Interviewer: The target is a non-ribosomal peptide synthetase from Gordonia, possibly just one domain of it: MAVMMAELLEDIRRRAEATPRLVAVRLGEEVVSYGALHESITSYEAVMDRHGMSQEAAFHAGLMHCVPALTQIEGVAERNRVTSEIVAWLGRGIDGGEGRHLRAVS

The starting nanobody is: QLQLVESGGGLVQAGGSLRLSCTASGSADILGWFRQGPGKEREFVAVIIVVFGQTFYVDSVKGRFTISRDNAKNTLYLQMNSLKSEDTAVYYCAALDPSGIHFAYWGKGTRVTVSS

Folding the sequences together gives this model.
């Protein structure tokens, strides 16, 4: 988890720098660019770091902030499942594979 | 403007358990517990990201403390098990400001004393 999270955050940073307007997350009608996602995560990293919290906490707080459609999903278990799919998608986009989906790594 | 009121503190023997409660006057997305021991700076204990139910803890309390929330009662809990003298502190409930920059809302604190 921690190793995977650090790699994911670094890839998001690189993509936000290179292609800030490219879509990172789509959930329903909500579309979030790499630039917006990175900015949100970074703002939470400062407060989380100040209090000794993990990068994972900053990622989840940042995602919640920039993808408000997540708050409309009933039940914590379902929200966590959707969040896991978003993480798999973001990590899959690093590989550049065509036809990849919001699914568990294959 | 968000008001947080802690309760449940007290005197407990080492190895014992205690549950703290924090009632909030409104909604908050990120809620947590901090503590300040005698002569020490305030330190992070646990946080919950309410929407996801994701929880994070300082290493010294992992496996012993559990943060949770009862949505119906708008109440945050900290279940503290296997208490040690090092856990003696005033425990504060806190909420992150909606702008994401500061834990801006704080309760008055509840004192926990762990006797040897």
């Amino acid at each position: 988890m921690a190793v995977m999270m650090a790699e994911l955050l670094e890839d998001i940073r690189r993509r936000a720098e290179a292609t800030p307007r490219l879509v990172a997350v789509r959930l329903g009608e909500e579309v979030v660019s790499y630039g917006a996602l990175h900015e949100s995560i970074t703002s939470y990293e400062a407060v989380m770091d100040r209090h000794g919290m993990s990068q994972e906490a900053a990622f989840h707080a940042g995602l919640m902030h920039c993808v408000p459609a997540l708050t409309q999903i009933e039940g914590v278990a379902e929200r966590n499942r959707v969040t896991s799919e978003i993480v798999a998608w973001l990590g899959r986009g690093i590989d550049g594979g065509e036809g990849r989906h919001l699914r568990a790594v294959s | 403007q968000l008001q947080l009121v802690e309760s449940g503190g007290g005197l407990v023997q080492a190895g014992g358990s205690l549950r703290l409660s924090c009632t909030a006057s409104g909604s908050a997305d990120i809620l947590g517990w901090f503590r300040q021991g005698p002569g020490k700076e305030r330190e992070f204990v646990a946080v919950i990201i309410v929407v996801f139910g994701q929880t994070f803890y300082v290493d010294s309390v992992k496996g012993r403390f559990t943060i949770s929330r009862d949505n119906a009662k708008n109440t945050l809990y900290l279940q503290m098990n296997s208490l040690k003298s090092e856990d003696t502190a005033v425990y504060y409930c806190a909420a992150l400001d909606p702008s994401g920059i500061h834990f801006a809302y704080w309760g008055k604190g509840t004192r926990v004393t762990v006797s040897s």

Designer: Every structure and every effect on binding here is a computed prediction, not a measurement.

Interviewer: Numbering sequentially along each chain, what does the binder mutation I49P do?

Designer: It ranks lower, so the start remains the working design. Isoleucine rests against target H60, whereas the proline candidate cannot be placed reliably. Proline may distort the binder's backbone here.

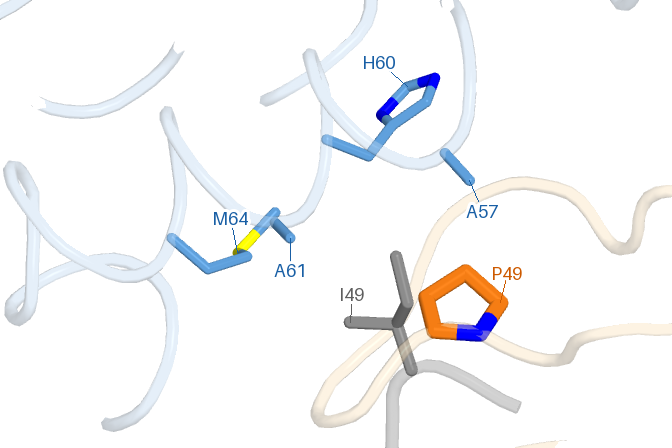
I49P, with the old side chain gray, the new one orange, and target A57, H60, A61 and M64 blue. These views use one predicted model apiece and draw its polar contacts as dashes; the text follows the consensus of the predictions, so the two can differ.

Interviewer: What about H102E?

Designer: That is expected to help, and it is kept. Histidine only grazes target V47 and R50. Glutamate forms a salt bridge with the positively charged R50 and a hydrogen bond to target H51, which may explain the gain in this setting.

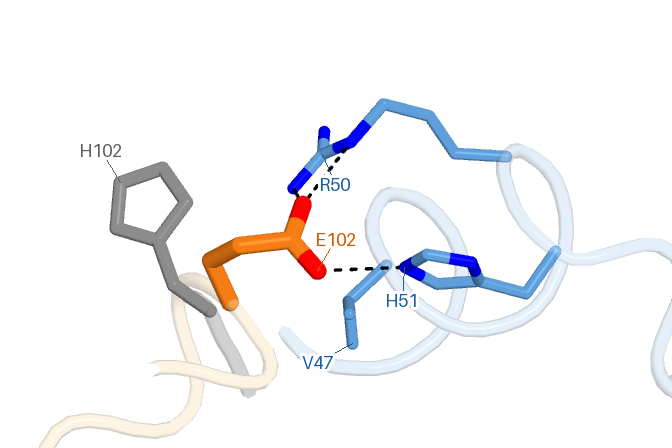
H102E with target V47, R50 and H51.

Interviewer: And P98T on top of that?

Designer: It ranks higher and joins the working design. Proline has no consistent contact, and threonine just brushes target Y44, M64 and H65. The benefit may be indirect: binder I101, for instance, trades a backbone hydrogen bond to target R50 for packing against target S43 and Y44.

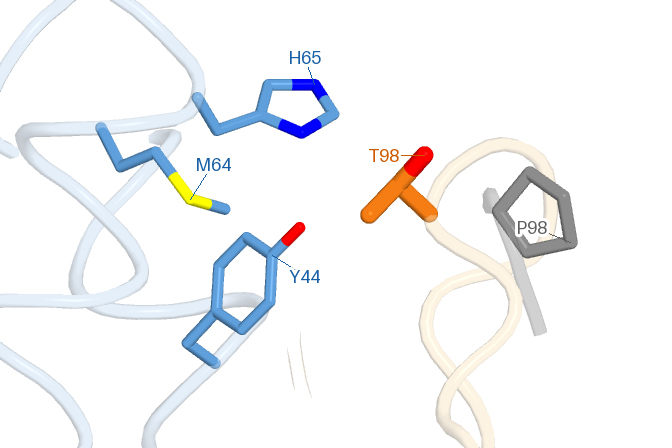
P98T with target Y44, M64 and H65.

Interviewer: How does G53D fare?

Designer: It is a predicted gain, also carried forward. Glycine and aspartate both scarcely reach target V76, so the contacts don't explain it.

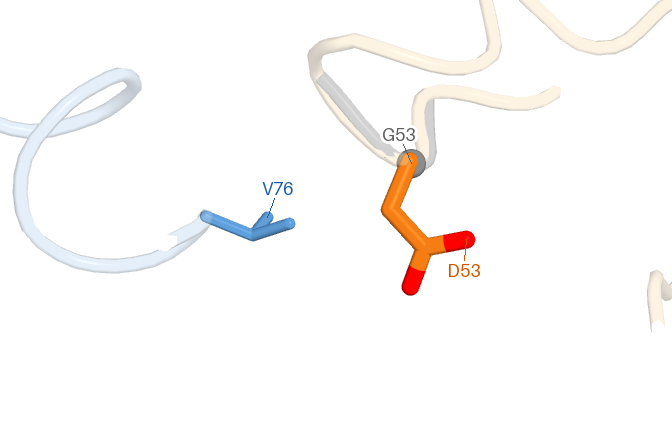
G53D beside target V76.

Interviewer: What happens with I49V?

Designer: It ranks worse, so isoleucine stays. Isoleucine now sits against H60 and A61 on a target helix, while valine, one carbon smaller, only skims H60 and M64. Binder Q54 also loses its hydrogen bond to H60. Valine probably underfills the space.

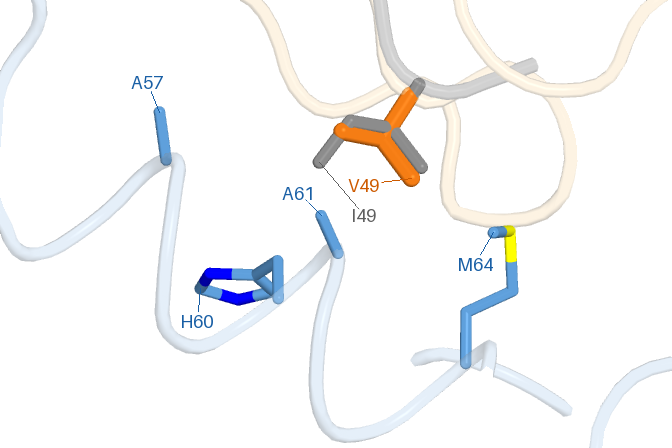
I49V with target A57, H60, A61 and M64.

Interviewer: And T98L?

Designer: A large predicted loss. Leucine presses on target Y44 and M64, which threonine hardly meets, but binder F34 loses target M53 and binder F103 loses target V47. Wedging a side chain in here may disturb more useful packing elsewhere.

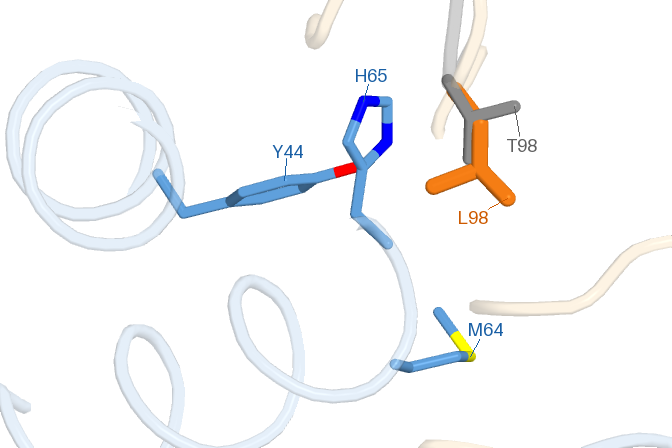
T98L with target Y44, M64 and H65.

Interviewer: Where does F56L rank?

Designer: About level, so phenylalanine stays. Its ring lies against target E56 and A57, while leucine turns to M53 and S54 in a target loop. One patch seems to substitute for the other.

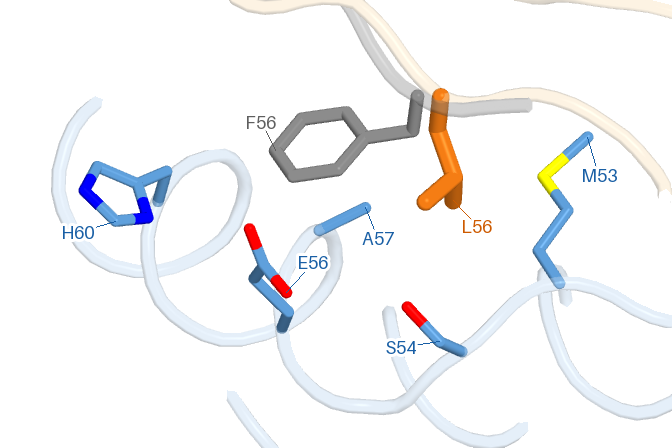
F56L with target M53, S54, E56 and A57.

Interviewer: What does I49R do?

Designer: It is expected to hurt badly. Isoleucine's fit against target H60 and A61 gives way to a complex with no dependable arrangement. A long, charged side chain probably suits this largely nonpolar spot poorly.

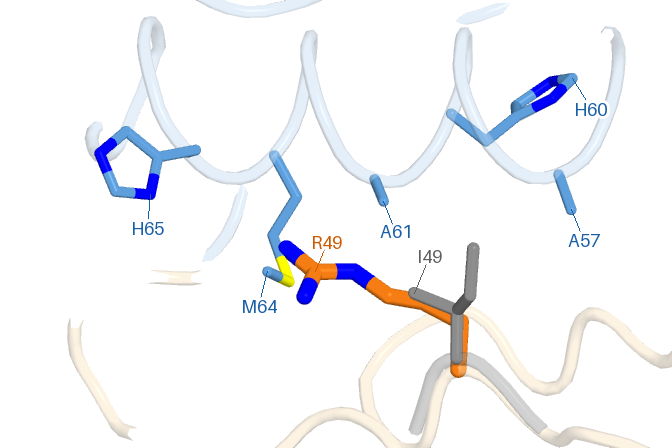
I49R laid onto the earlier design's pose, with target A57, H60, A61, M64 and H65.

Interviewer: And I49W?

Designer: That candidate ranks far lower. Tryptophan keeps target H60 and A61 and adds M64, but binder F52 comes off H60, and binder F34 and I101 also lose contacts. The double ring may crowd its neighbors.

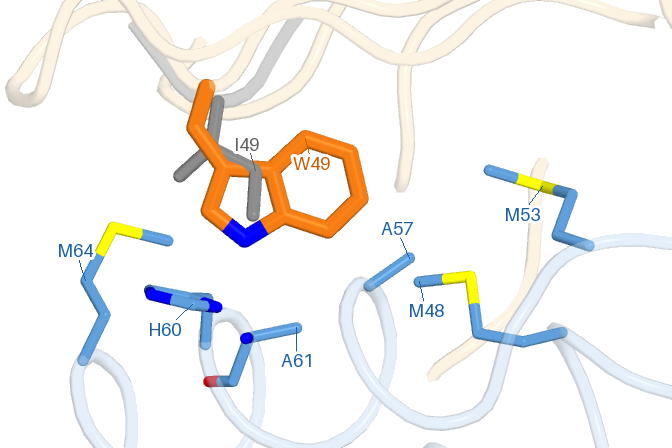
I49W with target residues including H60, A61 and M64.

Interviewer: How about Q54L?

Designer: It ranks better and enters the working design. Glutamine both hydrogen-bonds to target H60 and leans on it, while leucine keeps only the packing. A nonpolar surface against the histidine ring appears to be worth more than that bond.

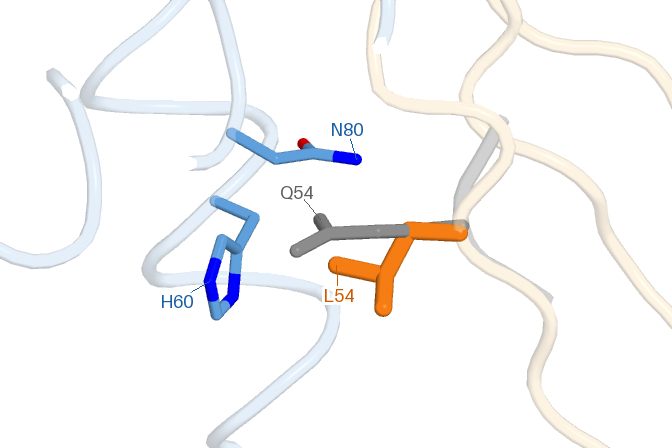
Q54L with target H60 and N80.

Interviewer: Then L54V?

Designer: A predicted loss, so leucine stays. Both meet target H60, and binder V51 even gains packing with target R79, so the contacts give no clear reason. Perhaps the shorter valine covers the ring less well.

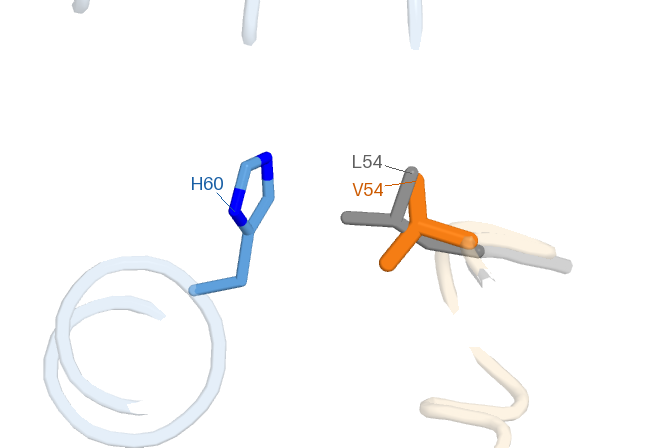
L54V beside target H60.

Interviewer: What comes of I30W?

Designer: It ranks far worse. Isoleucine touches target A61 and M64, and tryptophan spreads further, to M48, M53, A57 and H60. Meanwhile binder F34, I49 and V51 lose target M53, A61 and M64, respectively. The large ring seems to take room they need.

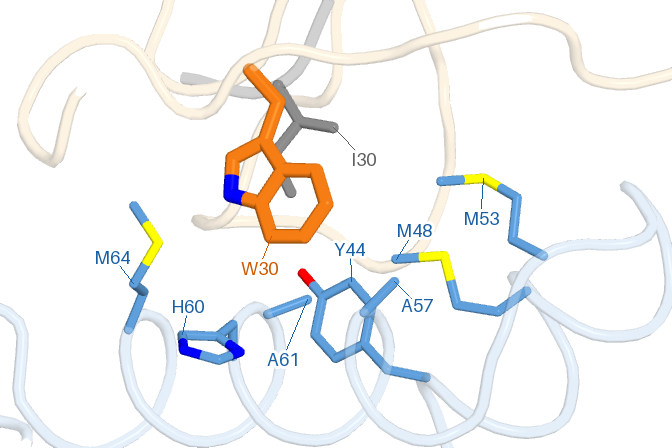
I30W with target residues including M48, M53, A57, H60, A61 and M64.

Interviewer: And F103R?

Designer: The predicted loss is large. Phenylalanine nestles among target V47, H51 and M53, whereas arginine finds no lasting partner. Binder E102 also loses its bonds to target R50 and H51, suggesting that the ring anchors this side of the interface.

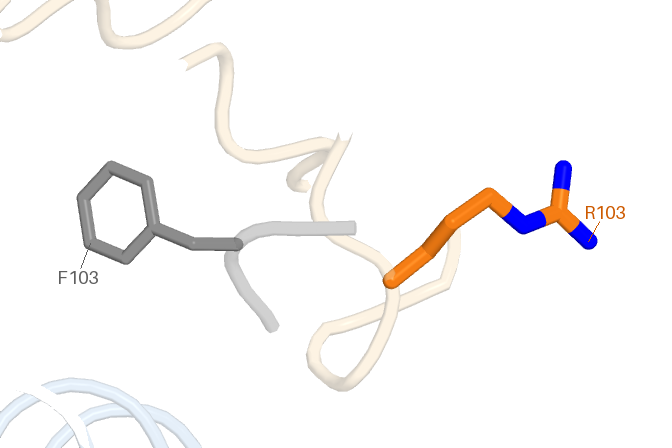
F103R with the old binder laid onto the new pose, and no target residue near enough to draw.

Interviewer: What about I101V?

Designer: The ranking hardly moves, and isoleucine is retained. Valine holds on to target S43 and Y44 but gives up H65, so that contact looks dispensable.

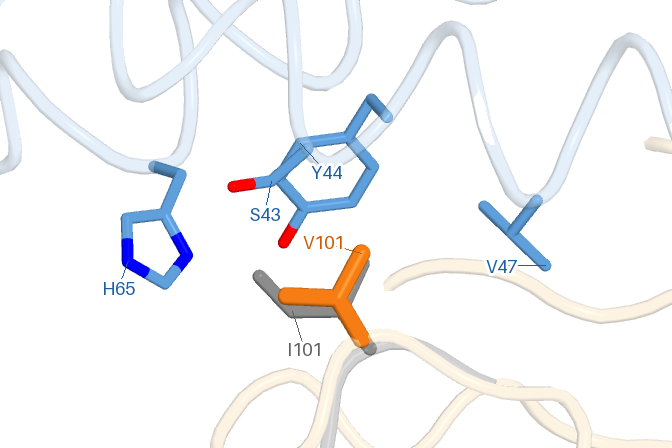
I101V with target S43, Y44, V47 and H65.

Interviewer: How does T98S compare?

Designer: It roughly ties, so threonine stays. Serine still brushes target Y44 and H65, though no longer M64, and gains and losses elsewhere appear to balance. Threonine's methyl group seems to matter little.

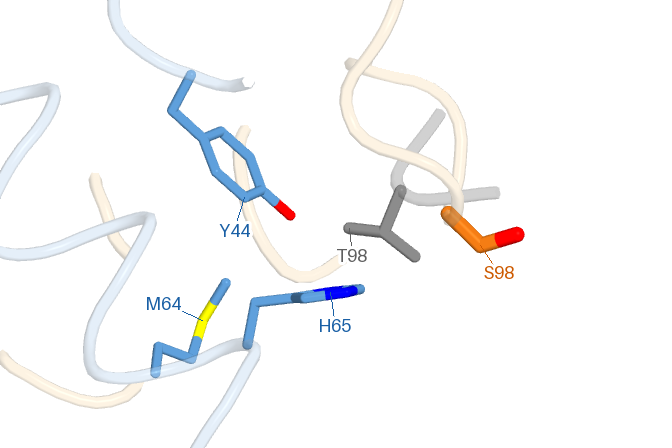
T98S with target Y44, M64 and H65.

Interviewer: And E102H, restoring the histidine?

Designer: It ranks about the same, and glutamate remains. The salt bridge to target R50 and hydrogen bond to target H51 vanish, leaving a faint touch on V47, while binder F44 picks up H51. Despite glutamate's earlier predicted gain, its bonds look unnecessary in the current working design.

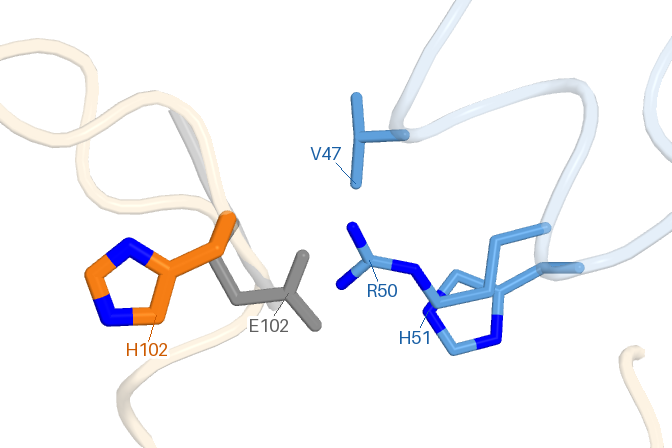
E102H with target V47, R50 and H51.

Interviewer: What does I49Y give?

Designer: No clear predicted change, so isoleucine stays. Tyrosine keeps target H60 and A61 and adds packing and a backbone hydrogen bond at target A57. That may offset binder F52 leaving H60, and it shows that a ring can be tolerated here.

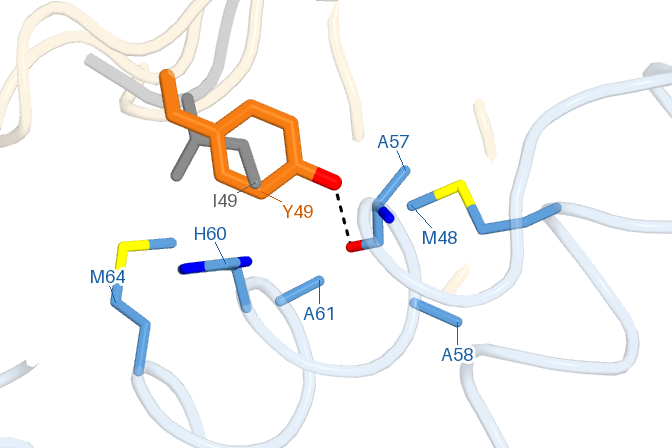
I49Y with target residues including A57, H60 and A61.

Interviewer: And T98K?

Designer: It ranks about even and is not adopted. Of threonine's light contacts, lysine keeps only target Y44. Length alone therefore seems not to be leucine's problem here, since lysine may simply avoid pushing into the interface.

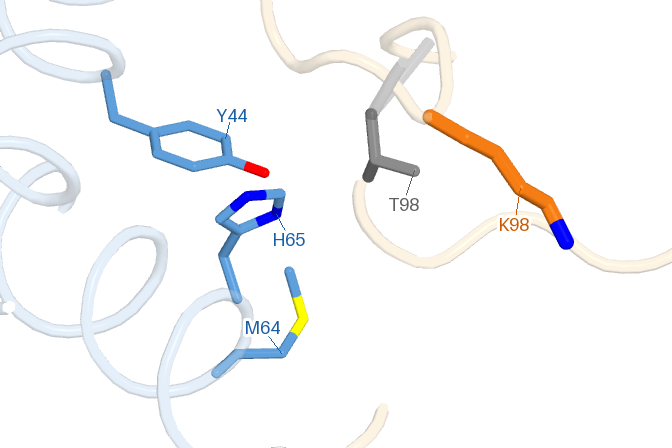
T98K with target Y44, M64 and H65.

Interviewer: What happens with F52S?

Designer: It is expected to hurt greatly. Phenylalanine lies across target H60, M64 and L70, with a backbone hydrogen bond to target N80. Serine loses that bond and merely skims target M64, V76, R79 and N80, probably leaving a hydrophobic patch uncovered.

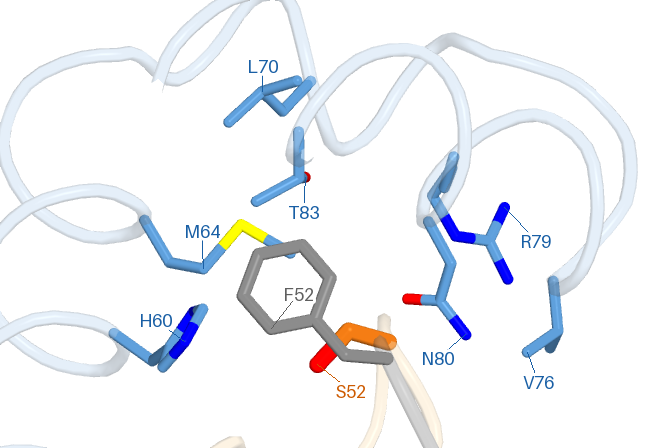
F52S with target residues including H60, M64, L70 and N80.

Interviewer: Which candidate ranks best overall?

Designer: The one carrying G53D, Q54L, P98T and H102E. It ranks far higher than the start, and its interface is predicted with confidence.

Its sequence is: QLQLVESGGGLVQAGGSLRLSCTASGSADILGWFRQGPGKEREFVAVIIVVFDLTFYVDSVKGRFTISRDNAKNTLYLQMNSLKSEDTAVYYCAALDTSGIEFAYWGKGTRVTVSS

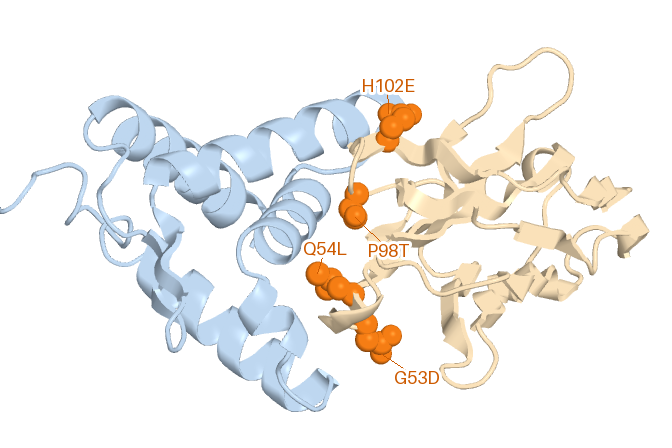
The final complex, with the target pale blue, the binder pale orange, and side chains that differ from the start as orange spheres.

Interviewer: So what does this target want from a binder?

Designer: The predictions favor well-fitted hydrophobic packing. Binder F52 covers target H60, M64 and L70, and binder F103 covers target V47, H51 and M53. Between those rings, the preferred binder residues are isoleucine at 30 and isoleucine or tyrosine at 49, with leucine at 54 against target H60. At the binder's margins, the predictions favor aspartate at 53 and a lightly touching polar residue at 98, whether threonine, serine or lysine. Glutamate at 102 suits target R50, though its benefit depends on context.

They argue against serine at 52, arginine at 49 or 103, proline at 49, and trimming 49 or 54 to valine. They also disfavor tryptophan at 30 or 49 and leucine at 98, each of which gains contacts for itself while other binder residues lose theirs.